A surface that mixes charged side chains, exposed backbone and greasy patches sets a binder an awkward chemical problem. Polar groups that give up water need new partners, while nonpolar groups need a close fit without crowding. The site considered here, on the clostridial MazF protein (annotated as a transcriptional modulator of MazE/toxin), offered such a mixture across strands, a loop and a short helix.

Target sequence: MVIAEIPYADEGGGKTRPALVLSSYEHNQNRRDLVVAKISGTGVFSPWDVKISKWPEAGLMKPSKVVCDHILVVNKASARKIGHIDPGPLAEVKKKIGLLLSL

Starting nanobody sequence: QVQLVETGGGLVQAGGSLRLSCAASGNDISLYTMGWFRQAPGKQRELVAAISGGGTADYADSVKGRFTISRDNTKGSVYLQMNSLKPEDTAVYYCAAVRDDSDNPGVDYWGRGTQVTVSS

The predicted pose of the binder on its target:
């Protein structure tokens, strides 16, 4: 799974932010949009958050977490790959997405 | 609004040292996490080091023990001391900034970059 810089319509409008691409390679090849999870550098840890180990190698400037219950759809053309997530945190993200979606 | 200008790049032999400087202008940089990224030809841009407004520094594993990031808030400057340089360190080095109090762990402002070339 890749970490991408995406446009993010939230407080401050028009800014870009890191997000974890959740949608599969096959989906992304055939569709205009990506499904992503928010990456945050602050905030209280919730049961749905996954800490990103080795965040410098992920292309992030701060200690960060994947907010697995903050999912959104973005246009693929507006996304830029900036890094990748390590296998350990990735496994935890997959587990929490499965629980969130009752899979 | 923050403007970032890097200096100090150049050609150096393997095993040598360079010190990069990033002059920041605009708002008070003590409120920002400052960082250095690098990009070698054909490679993805990668973080090298970051230093919080409070002075906490973190490094990519590939440079730990060889590189030191520091800041001088009075001068509005950020530095990267690069020791024991290897040919693999050859890249364009970019200064970067993001607000400390923002939950965005990305980059708000980029410098224009300075070339570092390490010959064997």
């Amino acid at each position: 799974m890749v970490i991408a810089e995406i446009p993010y319509a939230d407080e401050g409008g028009g800014k870009t932010r890191p997000a974890l691409v959740l949608s599969s390679y096959e989906h992304n090849q055939n569709r205009r949009d990506l499904v992503v999870a928010k990456i945050s550098g602050t905030g209280v840890f919730s049961p749905w958050d996954v800490k990103i180990s080795k965040w410098p190698e992920a292309g992030l400037m701060k200690p960060s977490k994947v907010v697995c219950d903050h999912i959104l759809v973005v246009n693929k053309a507006s996304a830029r790959k900036i890094g990748h997530i390590d296998p350990g945190p990735l496994a935890e993200v997959k587990k929490k997405i499965g629980l969130l979606l009752s899979l | 609004q923050v403007q970032l200008v890097e200096t100090g790049g150049g050609l150096v032999q393997a095993g040598g040292s360079l010190r990069l400087s990033c002059a920041a202008s605009g708002n008070d940089i003590s409120l920002y996490t400052m960082g250095w990224f690098r990009q070698a030809p054909g490679k993805q841009r990668e973080l090298v080091a970051a230093i919080s407004g409070g002075g906490t520094a973190d490094y990519a594993d590939s440079v730990k023990g060889r590189f030191t990031i520091s800041r001088d808030n009075t001068k509005g400057s950020v530095y990267l001391q690069m020791n024991s340089l290897k040919p693999e360190d050859t890249a364009v080095y970019y200064c970067a900034a993001v607000r400390d109090d923002s939950d965005n762990p990305g980059v708000d402002y980029w410098g224009r970059g300075t070339q570092v070339t390490v010959s064997s």

Residues are numbered sequentially along each chain, without an antibody numbering scheme. Every structure and binding change described here came from a computer prediction, and none was measured.

In the starting model, the nanobody's third binding loop, CDR3, lay along the target loop containing Met61 and Lys62 and reached the neighbouring strands. Binder Asp103 formed salt bridges with target Arg17 and Lys38. CDR2 and the framework met target Trp55, Pro56 and Glu57, while framework Gln44 touched target Lys81 and Ile82. Each variant was built on the running best and compared with it, and all swaps were in the binder.

The first variant, Gly35Ala/Ser102Thr, gave reason to expect much weaker binding. Gly35 in CDR1 had only grazed target Met61, and Ser102 in CDR3 had made a backbone hydrogen bond to target Lys62. Afterwards the nanobody could not be placed reliably on the target. Each swap added just a methyl group, which can matter in a tight space, but their effects could not be separated.

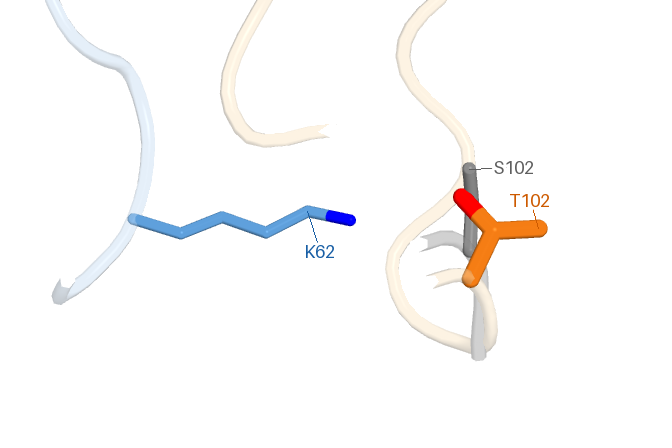
Ser102Thr beside target Lys62, with the old side chain in gray, the new one in orange and target residues in blue. Throughout, dashed lines are the polar contacts of just the one model drawn; the text follows the consensus of the predictions, so the two can differ.

When Gly106Asn/Asp108Gly was introduced into CDR3, predicted binding weakened. Both original residues had made only glancing contact. Asn106 hydrogen-bonded to target Glu5 and Thr16 and rested against Pro18, while Gly108 had no lasting contact. However, binder Pro105 lost its backbone hydrogen bond with target Met61. New polar contacts may not have repaid that disturbance.

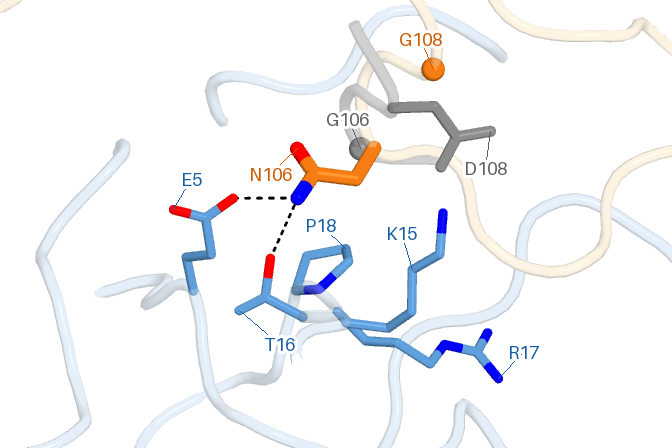
Gly106Asn/Asp108Gly with target Glu5, Lys15, Thr16, Arg17 and Pro18.

For the Ala96Asp/Asn104Asp variant, modelled binding was far worse. Asp96 stayed against target Met61, putting a charge beside a nonpolar side chain. Asp104 still touched target Arg17 but lost the hydrogen bond to the Thr16 backbone, consistent with losing the amide that could donate it. Binder Asp103 also lost its salt bridge to target Lys38. Either added acid could have been responsible.

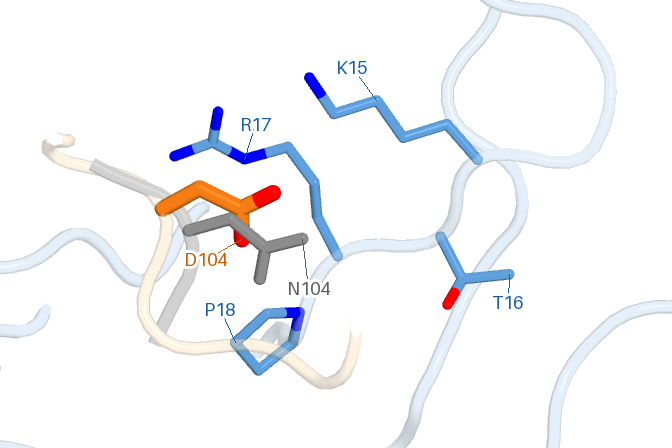
Asn104Asp with target Lys15, Thr16, Arg17 and Pro18.

The predicted change in binding for Val107Thr/Asp108Leu was a decrease. Thr107 kept valine's contact with target Met61, and Leu108, like the aspartate, merely brushed target Lys15. Farther away, binder Gln44 lost its hydrogen bond to the target Lys81 backbone and its contact with Ile82. The leucine thus found no new surface to bury, and the framework's hold appeared to loosen.

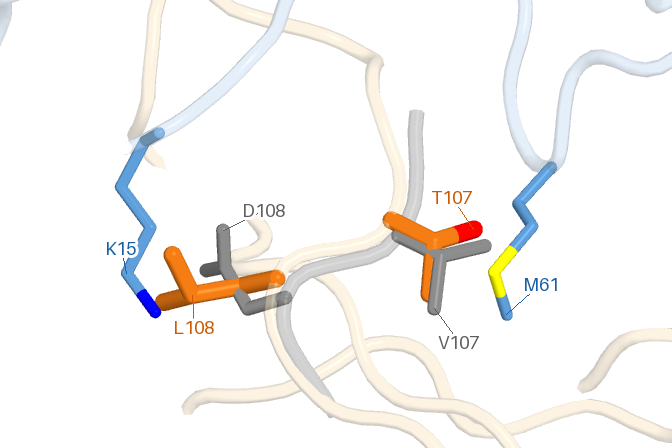
Val107Thr/Asp108Leu with target Lys15 and Met61.

The takeaway for Gly35Gln was that predicted binding deteriorated sharply. As with the earlier variant carrying alanine here, no dependable bound arrangement emerged. This time the swap stood alone, suggesting that position 35, close to target Met61, had little room for a side chain.

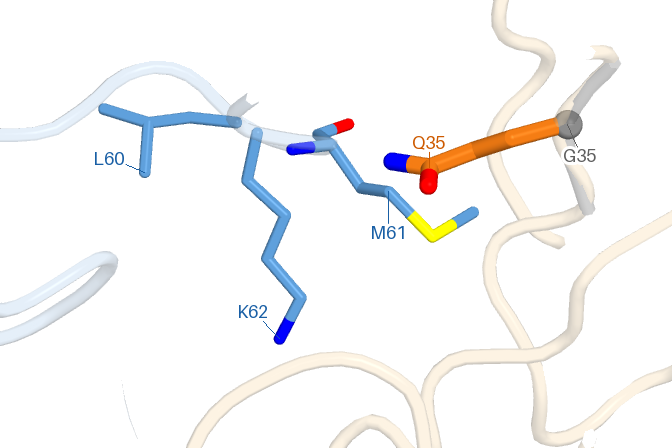
Gly35Gln laid onto the earlier design's pose, with target Leu60, Met61 and Lys62.

There was reason to expect that Pro105Arg made binding weaker. The proline had nestled among target Pro18, Ile39, Ser40, Gly41, Leu60 and Ser64. Arginine kept much of this contact and hydrogen-bonded to the target Pro63 backbone, but lost Pro18 and Leu60 and brought its positive charge near Lys62. Repulsion plausibly contributed, as did the loss of the salt bridge from binder Asp103 to target Arg17.

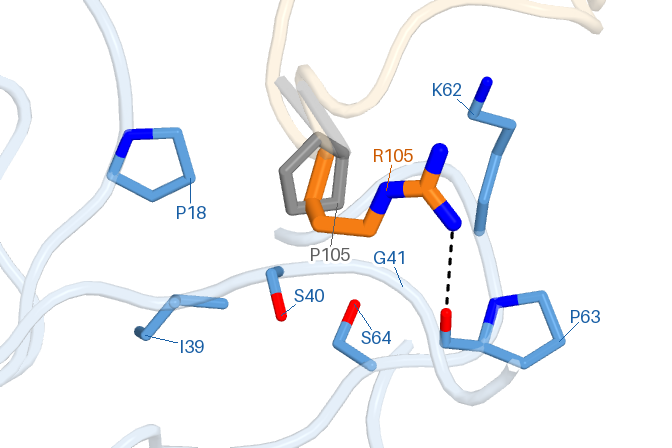
Pro105Arg with target Pro18, Ile39, Ser40, Gly41, Lys62, Pro63 and Ser64.

With Arg99Ile introduced into CDR3, computed binding weakened. Both residues hydrogen-bonded to target Lys62 through their backbone, and no contact was lost. The contacts therefore did not explain the result, although a side chain branched close to the backbone might have suited the loop's shape less well.

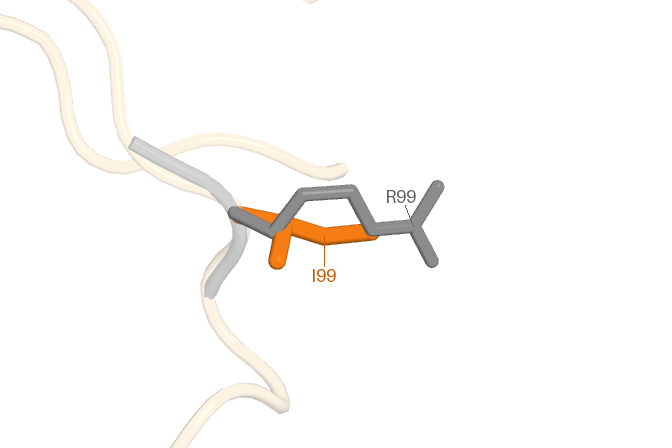
Arg99Ile, with no target residue close enough to be drawn.

For the Ala50Arg/Gly106Tyr variant, the interface was predicted to bind better. Both original residues had scarcely reached the target. Arg50 in CDR2 now lay against target Trp55 and hydrogen-bonded to the Met61 backbone, while Tyr106 spread across target Glu5, Pro18, Gly59 and Ile82. Arginine's flat, charged tip suits an aromatic neighbour, and tyrosine can cover a broad, partly polar patch. Either or both could have supplied the gain, and the pair became the running best.

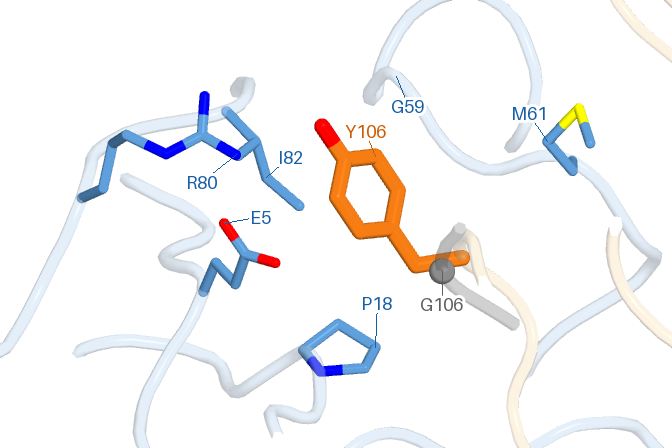
Gly106Tyr with target Glu5, Pro18, Gly59, Met61, Arg80 and Ile82.

The computed effect of Arg99Val/Ser102Thr was a decrease in binding. Both positions kept their backbone hydrogen bonds to target Lys62, and only a contact between binder Leu47 and target Met61 disappeared. That explained little, but the result echoed the earlier branched replacement of Arg99. Thr102 was at least compatible with a bound arrangement in this background.

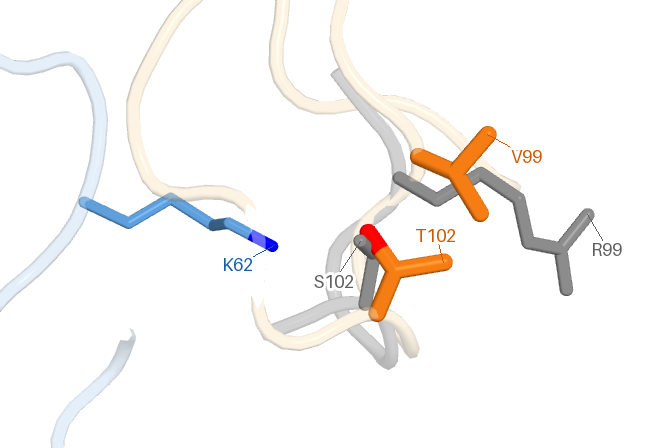
Arg99Val/Ser102Thr with target Lys62.

The takeaway for Asp58Val was that modelled binding improved. This CDR2 aspartate had rested against target Trp55, whereas valine touched both Trp55 and Pro56. A small hydrocarbon probably suited those rings better than a carboxylate, which is costly to strip of water. The swap joined the running best, even though binder Asp103 lost its salt bridge to target Arg17.

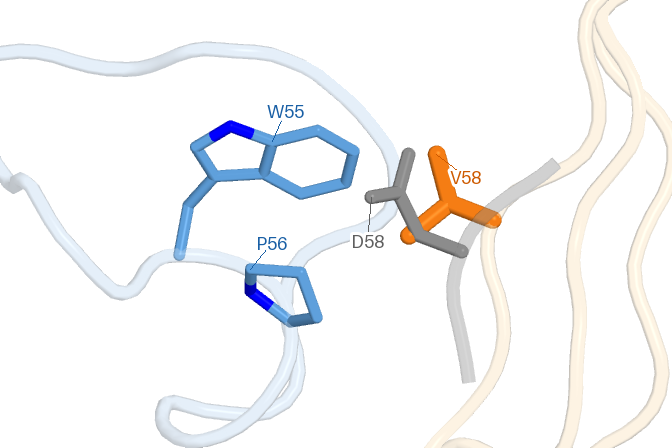
Asp58Val with target Trp55 and Pro56.

Asp100Glu gave reason to expect binding neither stronger nor weaker. The longer side chain kept the negative charge, and the hydrogen bond to target Lys62 came from the backbone in both cases. Side-chain length seemed to matter little at this CDR3 position, and Asp100 was retained.

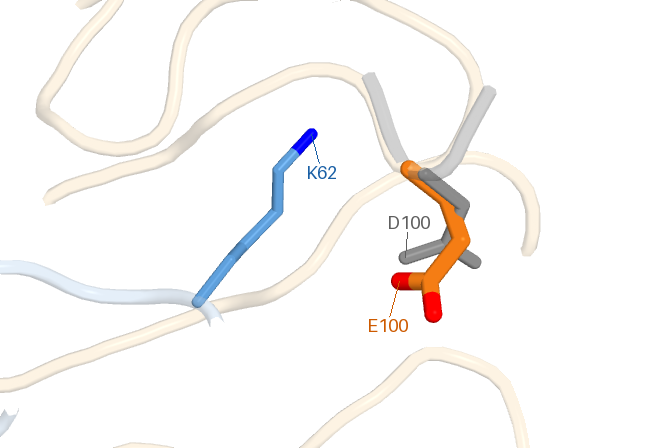
Asp100Glu with target Lys62.

When Pro105Met was introduced, predicted binding weakened greatly. Proline had fitted against target Pro18 and the Ile39 to Gly41 stretch, with backbone hydrogen bonds to Met61 and Lys62. With methionine, the model settled on no trustworthy complex. Losing the ring that restricts the backbone may have unsettled the loop in this sequence.

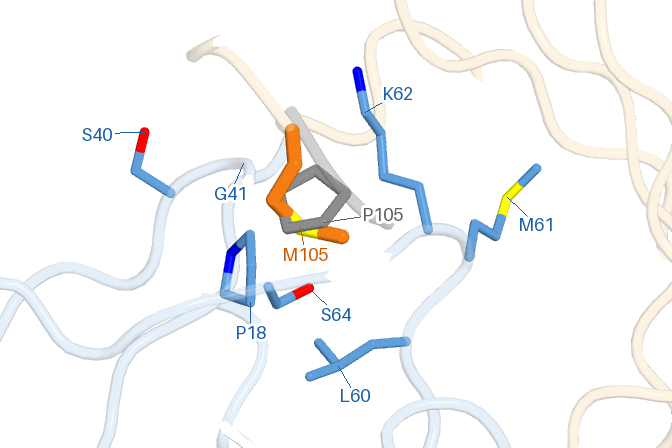
Pro105Met with target Pro18, Ser40, Gly41, Leu60, Met61, Lys62 and Ser64.

For the Asp100Glu/Pro105Met variant, computed binding was far worse. Again the nanobody's position was too uncertain for contacts to be read. Since Glu100 alone had been neutral, the methionine was the likelier cause, and the longer acid did nothing evident to offset it.

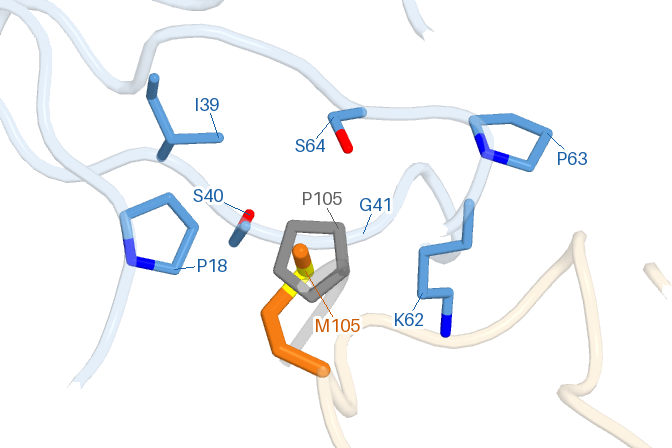
Pro105Met with target Pro18, Ile39, Ser40, Gly41, Lys62, Pro63 and Ser64.

The predicted change for Pro105Ile/Val107Thr was a large decrease in binding. Ile105 kept the backbone hydrogen bond with target Met61 but lost the one with Lys62, along with contact with Gly41 and Ser64. Thr107 stayed against Met61, while binder Asp103 lost its backbone hydrogen bond to target Gly41. The branched isoleucine may have displaced the loop, though threonine's share was unknown.

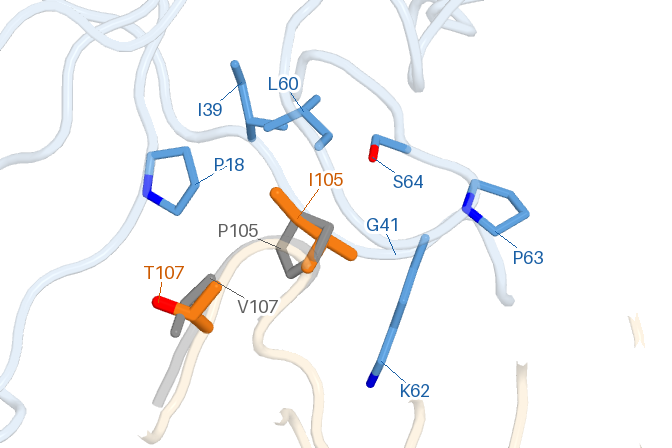
Pro105Ile/Val107Thr with target Pro18, Ile39, Gly41, Leu60, Lys62, Pro63 and Ser64.

The takeaway for Pro105Met/Val107Ser was that predicted binding improved. Met105 lay along target Ile39, Ser40, Gly41, Lys62 and Ser64 and kept the backbone hydrogen bond with Met61. Ser107 only skimmed Met61, where valine had pressed against it, and binder Asp103 gained a hydrogen bond to target Ser40. Because methionine had fared so badly beside Val107, the smaller serine may have given the loop freedom to seat it. Serine was never tested alone, and the two swaps entered the running best together.

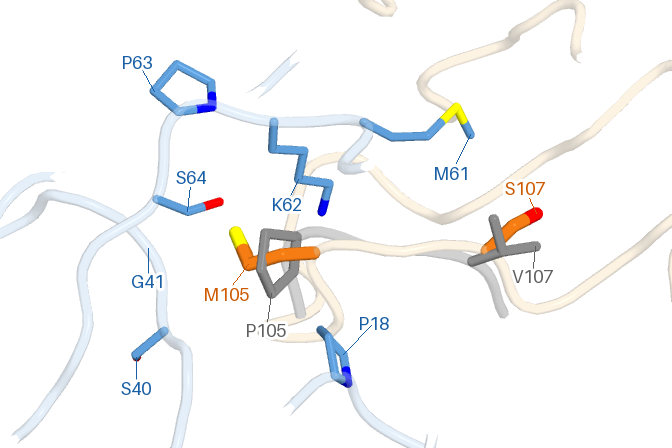
Pro105Met/Val107Ser with target Pro18, Ser40, Gly41, Met61, Lys62, Pro63 and Ser64.

There was reason to expect that Tyr106Val made binding much weaker. Tyrosine had spanned target Glu5, Pro18, Gly59 and Ile82, and with valine no credible placement was found. Valine probably lacked the reach to cover that patch, and its branching may have strained the loop. This isolated swap supported an important role for tyrosine in this background.

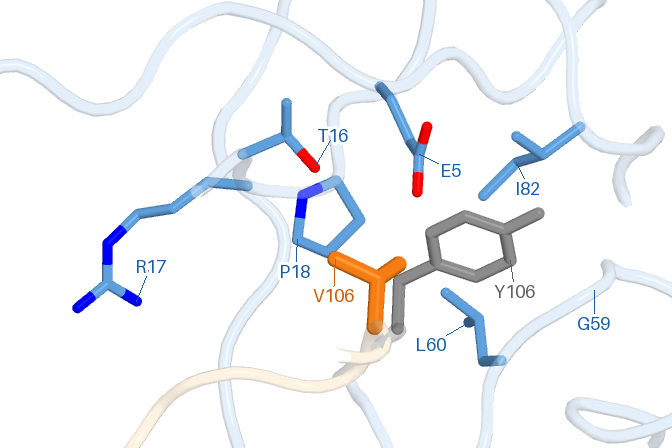
Tyr106Val with target Glu5, Thr16, Arg17, Pro18, Gly59, Leu60 and Ile82.

The best design overall carried Ala50Arg/Asp58Val/Pro105Met/Gly106Tyr/Val107Ser. Its interface was modelled with confidence, and it was predicted to bind far better than the starting nanobody.

Final nanobody sequence: QVQLVETGGGLVQAGGSLRLSCAASGNDISLYTMGWFRQAPGKQRELVARISGGGTAVYADSVKGRFTISRDNTKGSVYLQMNSLKPEDTAVYYCAAVRDDSDNMYSDYWGRGTQVTVSS

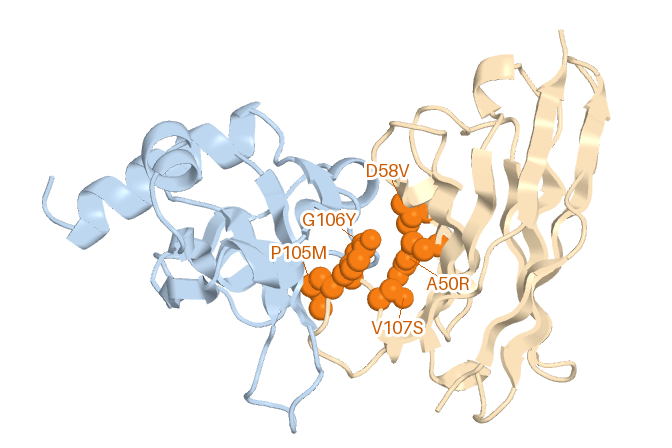
The whole final complex, with the target in pale blue, the binder in pale orange and side chains that differ from the start as orange spheres.

Taken together, the predictions favored a binder that enclosed the target's Met61 and Lys62 loop. Binder Thr33, Phe37, Arg50 and Val98 surrounded Met61, while the backbone at positions 99, 100 and 102 hydrogen-bonded to Lys62. Binder Asp103 supplied an acid for target Lys38, and Gln44 an amide for the Lys81 backbone, although neither was varied.

Beside that core, the predictions favored a small nonpolar residue at binder position 58 against target Trp55 and Pro56, and a broad aromatic at 106 over Pro18, Gly59 and Ile82. Arginine at 50 arrived with that tyrosine, so its own contribution remained uncertain. Position 105 was best served by methionine when paired with Ser107, and by proline among the residues tried beside Val107.

The predictions disfavored enlarging Gly35, replacing Arg99 with branched hydrocarbons, adding acids at 96 and 104 together, placing a positive charge at 105 near target Lys62, and shrinking Tyr106 to valine. Both variants with Thr107 also fared worse, though each carried another swap. Within CDR3, the side chain favored at one position could depend on its neighbours.